# Minibinder mutants against Bartonella quintana UbiE

The target is the ubiquinone/menaquinone biosynthesis C-methyltransferase UbiE from Bartonella quintana.

Target sequence: MTAETERIGVKGGMEYSFGFTKIDEAQKQSMVDGVFHSVAENYDKMNDILSLGLHRTWKNSMVAWLSPPALSNWKVLDVAGGTGDIAFRILNASRKKAHATVLDINSSMLSVGKKRAQKNGLAPLTDFVEANAEHLPFEDQSFDAYTIAFGIRNVPHINQALREAFRVLKPGGRFLCLEFSNVEMPLLNKIYDLWSFHVIPKLGQFIADNGDAYRYLVESIRKFPKQDDFSHMLNHAGFSRVSYRNLTGAIAALHSAWKI

Starting binder, the first template: MSEHITEEEAVAELREILRAAEMEEDKINELADLVRKHYALGGSSQTANRVLHAFSIIVKSSKPGDLPTYEEALTLVRFFLFGL

Backbone model:
Amino acid sequence: MTAETERIGVKGGMEYSFGFTKIDEAQKQSMVDGVFHSVAENYDKMNDILSLGLHRTWKNSMVAWLSPPALSNWKVLDVAGGTGDIAFRILNASRKKAHATVLDINSSMLSVGKKRAQKNGLAPLTDFVEANAEHLPFEDQSFDAYTIAFGIRNVPHINQALREAFRVLKPGGRFLCLEFSNVEMPLLNKIYDLWSFHVIPKLGQFIADNGDAYRYLVESIRKFPKQDDFSHMLNHAGFSRVSYRNLTGAIAALHSAWKI
Amino acid sequence: MSEHITEEEAVAELREILRAAEMEEDKINELADLVRKHYALGGSSQTANRVLHAFSIIVKSSKPGDLPTYEEALTLVRFFLFGL
Repeated sequence: MTAETERIGVKGGMEYSFGFTKIDEAQKQSMVDGVFHSVAENYDKMNDILSLGLHRTWKNSMVAWLSPPALSNWKVLDVAGGTGDIAFRILNASRKKAHATVLDINSSMLSVGKKRAQKNGLAPLTDFVEANAEHLPFEDQSFDAYTIAFGIRNVPHINQALREAFRVLKPGGRFLCLEFSNVEMPLLNKIYDLWSFHVIPKLGQFIADNGDAYRYLVESIRKFPKQDDFSHMLNHAGFSRVSYRNLTGAIAALHSAWKI
Repeated sequence: MSEHITEEEAVAELREILRAAEMEEDKINELADLVRKHYALGGSSQTANRVLHAFSIIVKSSKPGDLPTYEEALTLVRFFLFGL
């Protein structure tokens, strides 16, 4: 991680818990980075477990609702874009006419994404940027769309990230966020128990080997604002026509907002 | 939508979208004139397509009681086409 990235993500404002432990902003960012590094190779498996294997279907729904046009001057910023999965789906849906900037704080994931873009012939249509969502290194009104999938719950100051999303969007620009929903524990436990009845002991071993990462993931989902609360946060940041769709019985939610 | 949309095609599509949004004809005519001005000033069809795409998505996603207003439409047209 570069010194520039450390400066961008080190200081915050409000205290934000890592799970249920209160920590300051610099400590939170370090712990979040540590959690991702410790389970990077198993990231897809963790997402599969929590999503009951549906996160790829939800990503298809996100891109379908975004409806990327086949226009060469249409630009999307994909924040917390990781290895480029959402961005590549968007580019393909645009018939490879659009441009996508993939932004992440994790340089290792961006390096993988860059190689994948080259392998898939998408390198001319992509940029990969290591930066913090709370301090985007772009001018005002640079993008037609801002997407974030399974990342906003990890941002220390969500409202600051939303202000930055609003700032970098052109008038008429669109914000789209896919995130796990804060589902009540009894419902989650019921679904988990039914699924675990048929899941072999590998799940127990995986959780034991990744206990801190699993605990963080579950606790960050519980701390994330409910759908109406997140909609109000988007309105407060300046967005208009805020709406959401619950996915798979509200296990996940997809929010849409416009800069009008 | 074709990247190379002509002025006449762009105006026709704009009118169709705004009529689906139940906008008054005199207001539609004003917005159509702005699209024609964009082309007259040498503006690109790609830029016109961005405006049409945004309107199409907004109208398609709107509830009957929450259709885009003239002020919203004017903001999009002026900014996208003229940077105002």

Every structure and binding outcome described here is computed, not measured.

## 1. What does A54S+L76I do to the starting binder?

Prediction: Computed binding goes up sharply, and this mutant becomes the template. On binder helix 4, I76 settles against target G172, which leucine only grazed. On helix 3, S54 gives up alanine's faint contacts with target G172 and W258. Branched isoleucine may fit better against the exposed glycine backbone, though neither mutation is tested alone.

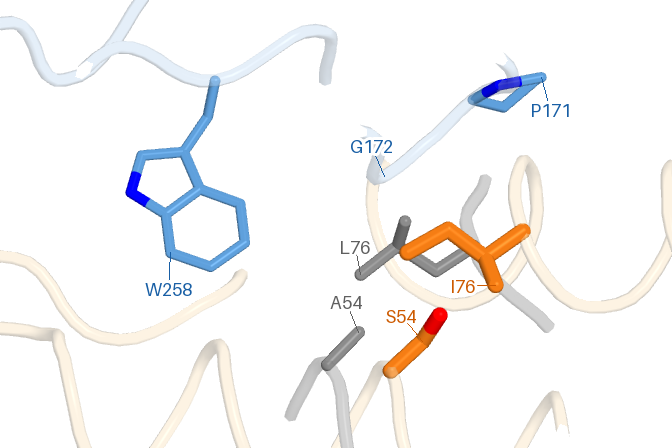
L76I and A54S near target P171, G172 and W258, with old side chains gray, new ones orange and target residues blue. These views use one predicted model apiece and draw its polar contacts as dashes; the description keeps to bonds found in a majority of the models.

## 2. How does R50K+L67M compare with the template?

Prediction: Computed binding holds level, and the template stays. On helix 3, K50 keeps arginine's salt bridge to target D144 while trading contact with target W74 for N73. Binder loop residue 67 still hydrogen-bonds to target R241 through its backbone. Keeping both links may explain the tolerance.

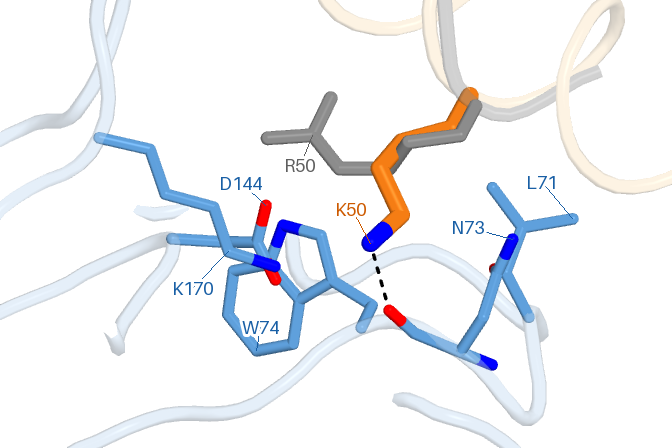
R50K beside target N73, W74, D144 and K170.

## 3. What happens with N49V+F79M?

Prediction: The mutant is predicted to bind worse and is set aside. V49 on helix 3 rests against target L71, as asparagine did. On helix 4, F79 spanned target Q141, K170 and P171, whereas methionine reaches only P171. Losing the broad ring is a plausible cause, but the binder also shifts position and V49 may contribute.

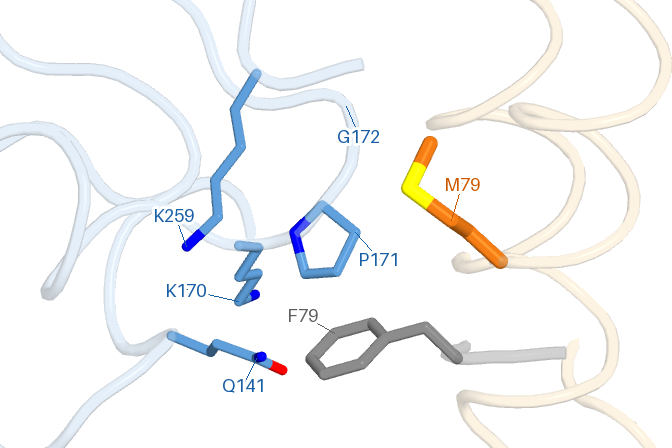
F79M with target Q141, K170 and P171.

## 4. How does T47D+S61E fare?

Prediction: This pair is predicted to boost binding and joins the template. Both positions lie on helix 3. D47 hydrogen-bonds to target N73, which threonine hardly reached. Where S61 leaned on target W258, E61 forms a hydrogen bond to target W65 and a salt bridge to R174. Each carboxylate finds a complementary partner, so either could account for the gain.

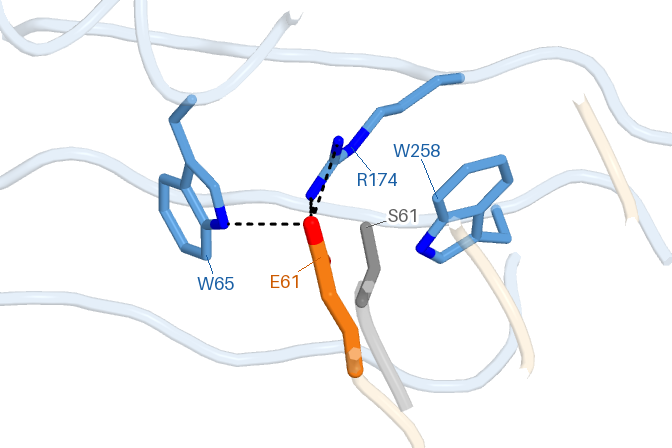
S61E among target W65, R174 and W258.

## 5. What is the effect of I57V+F80N?

Prediction: The mutant comes out ahead in the prediction and is the next template. On helix 3, the smaller V57 retains contact with target W258. On helix 4, N80 swaps phenylalanine's packing against target K170 for a hydrogen bond to the P171 backbone. Binder H53 also gains a bond to the target S67 backbone. These polar links may underlie the improvement, though the two mutations' shares are unclear.

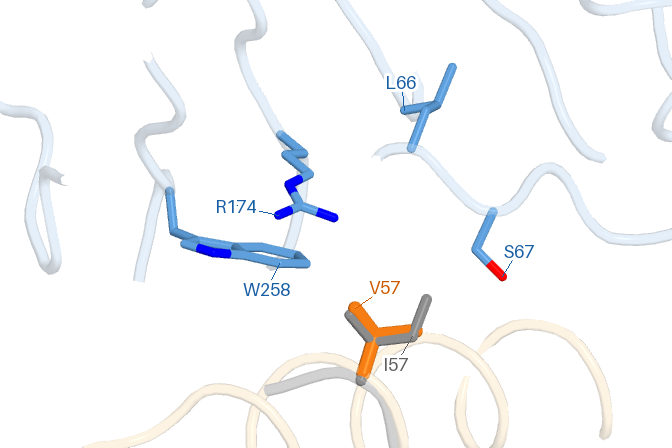
I57V near target S67, R174 and W258.

## 6. Where does F79L+N80D stand?

Prediction: It falls far behind in the prediction and is dropped. Binder L79 touches target P171 but loses the ring's contacts with Q141 and K170. Next door, D80 loses the hydrogen bond to the target P171 backbone, probably because aspartate lacks the amide hydrogens that asparagine can offer a carbonyl. Both changes may loosen this end of helix 4.

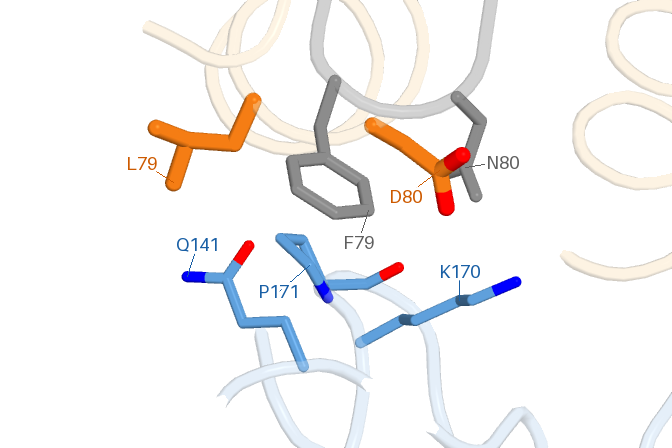
F79L and N80D opposite target Q141, K170 and P171.

## 7. What comes of D47L+N80V?

Prediction: Computed binding goes down steeply, so the template is kept. Binder L47 only brushes target N73, to which aspartate hydrogen-bonded, and V80 loses the bond to target P171 without finding a lasting contact. Binder Q46 and R50 also lose links to target N73. Hydrophobic side chains cannot replace these hydrogen bonds, which likely explains the decline.

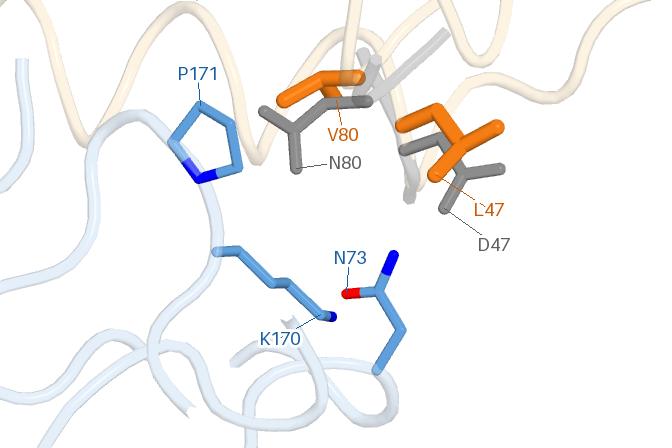
N80V and D47L with target N73, K170 and P171.

## 8. Does Q46T+H53M change anything?

Prediction: The mutant is predicted to bind about as well as the template, which remains. On helix 3, T46 hydrogen-bonds its side chain to target N73 in place of S72. M53 abandons histidine's contacts with target S67 and P69 and lies against L71, while binder S54 gains a bond to the target G172 backbone. The new contacts seem to offset the lost ones.

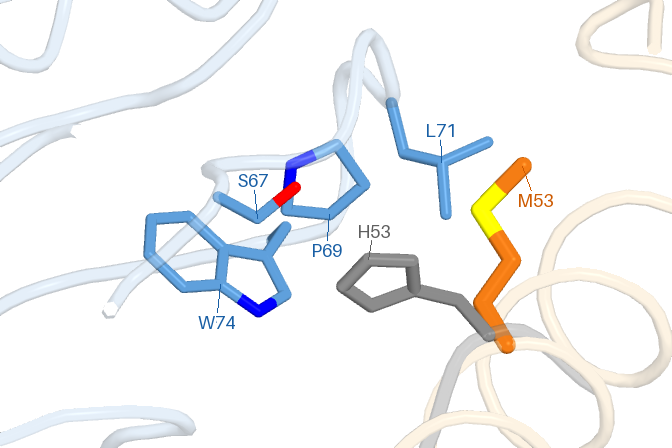
H53M alongside target S67, P69 and L71.

## 9. How does R50D+S62D turn out?

Prediction: The pair is predicted to diminish binding greatly and is not kept. Binder D50 loses arginine's salt bridge to target D144 and its packing with N73 and W74, touching S72 instead. Binder Q46 and N49 also lose their hold on that loop. D62, in a binder loop, turns a marginal contact with target R241 into a salt bridge, but the charge reversal near target D144 apparently outweighs it.

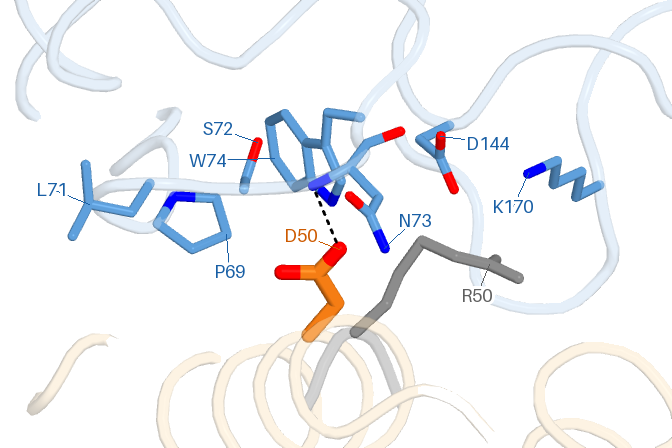
R50D near target S72, N73, W74 and D144.

## 10. What does N49Q+H53Y bring?

Prediction: Computed binding is essentially unchanged, and the template stands. Binder Q49 meets target L71 just as asparagine did. Y53 preserves histidine's packing against target P69 and its bond to the S67 backbone, adding another to the L66 backbone. One polar ring seems able to replace another, with no evident benefit from the extra bond.

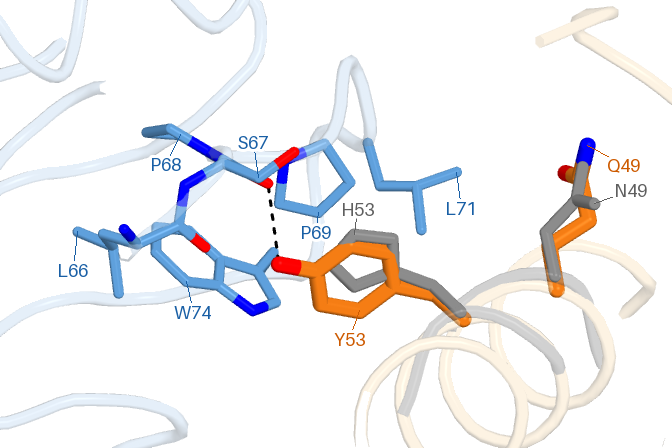
H53Y and N49Q beside target L66, S67, P69 and L71.

## 11. What about N49I+H53D?

Prediction: This mutant comes out behind in the prediction and is left aside. Binder I49 maintains contact with target L71. D53 still touches target P69 but loses the S67 backbone bond, and binder Q46 and R50 lose links to target N73. A new contact between binder T75 and target P171 apparently cannot compensate. Since methionine also lacks the S67 bond, the trouble may be a charge beside nonpolar residues, or the branched I49.

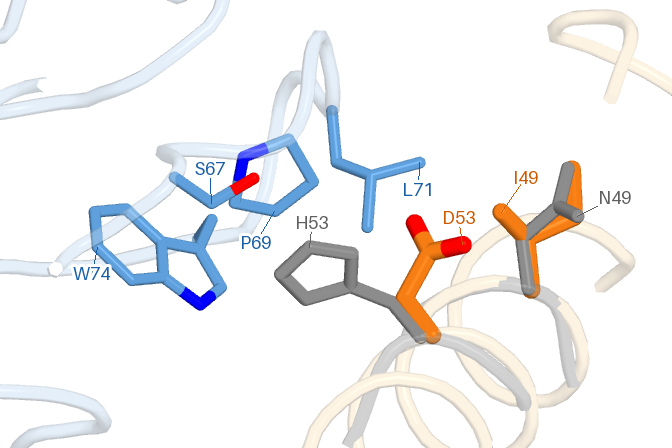
H53D and N49I with target S67, P69 and L71.

## 12. How does V57I+F79H perform?

Prediction: The mutant draws level in the prediction and does not replace the template. Binder position 57 contacts target W258 with either side chain. H79 keeps phenylalanine's contacts with target Q141, K170 and P171 and adds a hydrogen bond to Q141. Set beside the methionine and leucine mutants, this suggests that a flat ring matters more here than hydrophobicity.

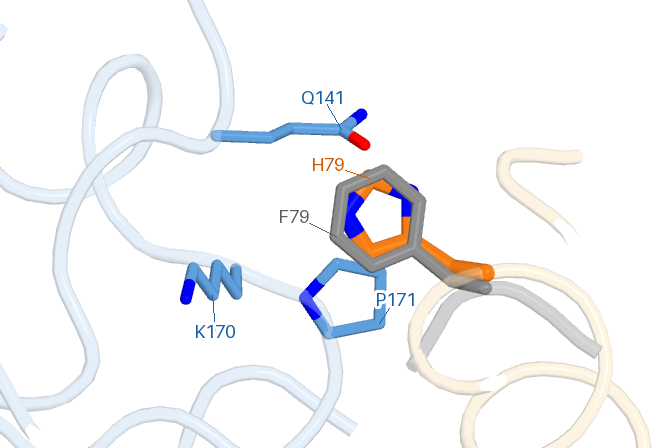
F79H facing target Q141, K170 and P171.

## 13. What follows from Q46E+D66N?

Prediction: Computed binding hardly moves, so the template carries on. Binder E46 loses glutamine's hydrogen bond to target S72, and loop residue N66 loses aspartate's salt bridge and packing with target R241. Their backbone bonds, to target N73 and R241 respectively, survive, and binder S62 picks up a bond to R241. The lost side-chain contacts appear dispensable or replaceable.

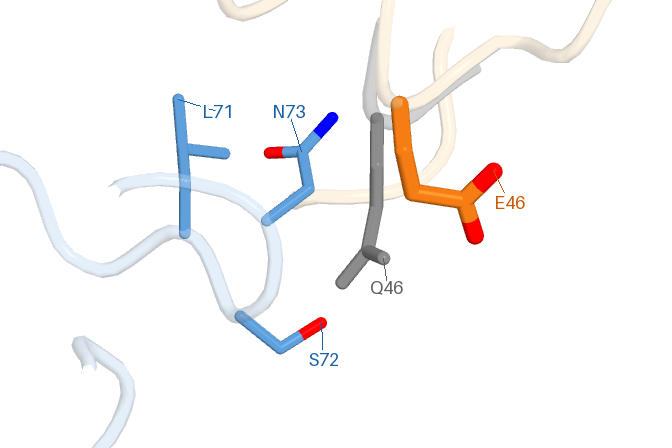
Q46E next to target L71, S72 and N73.

## 14. What is the result of D47Q+I58Y?

Prediction: The mutant is predicted to bind much worse and is not adopted. Binder Q47, though polar, loses aspartate's hydrogen bond to target N73. On helix 3, Y58 keeps isoleucine's contacts with target W258 and I260 and adds packing and a hydrogen bond with R241. The loss of D47 is a likely cause, echoing mutant 7, but tyrosine's bulk could also carry a cost.

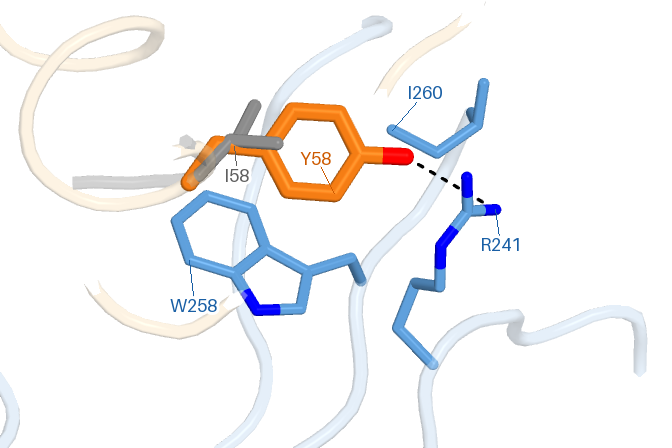
I58Y among target R241, W258 and I260.

## Which design leads overall?

Mutant 5 leads, carrying T47D+A54S+I57V+S61E+L76I+F80N. It is predicted to bind far better than the starting binder, and its interface is modelled with confidence.

Final sequence: MSEHITEEEAVAELREILRAAEMEEDKINELADLVRKHYALGGSSQDANRVLHSFSVIVKESKPGDLPTYEEALTIVRFNLFGL

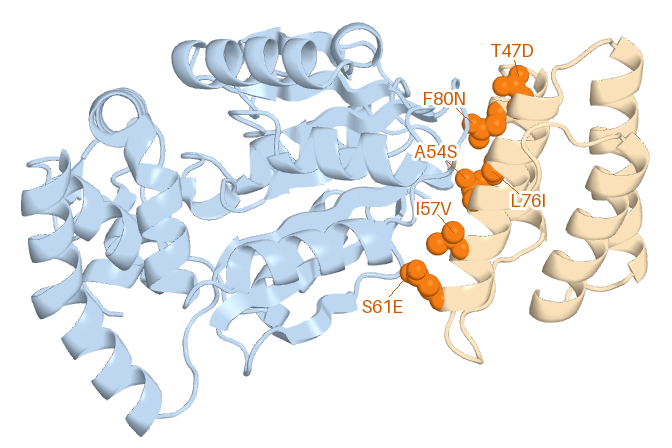
The final complex, with the target pale blue, the binder pale orange and side chains that differ from the start as orange spheres.

## What does this target want from a binder?

Binder helices 3 and 4 carry most of the modelled interface. Because the mutations come in pairs, preferences at single positions are inferences.

On helix 3, the predictions favor aspartate at 47 for target N73, arginine or lysine at 50 for target D144, and glutamate at 61 for target W65 and R174. Aliphatic residues at 57 and 58 cover target W258, and position 53 accepts histidine, tyrosine or methionine.

On helix 4, they favor isoleucine at 76 against target G172, an aromatic ring at 79 across target Q141, K170 and P171, and asparagine at 80 as a donor to the P171 backbone. Binder E72 and the loop backbone at 66 and 67 hold target R241.

The predictions disfavor mutants that place aspartate at 50 or 53, remove the ring at 79, or replace D47 or N80. Valine or isoleucine at 49, tyrosine at 58 and aspartate at 62 appear only in mutants that fall behind, so they also warrant caution. Extra contacts with target R241 do not appear to make up for losses around target N73 and D144.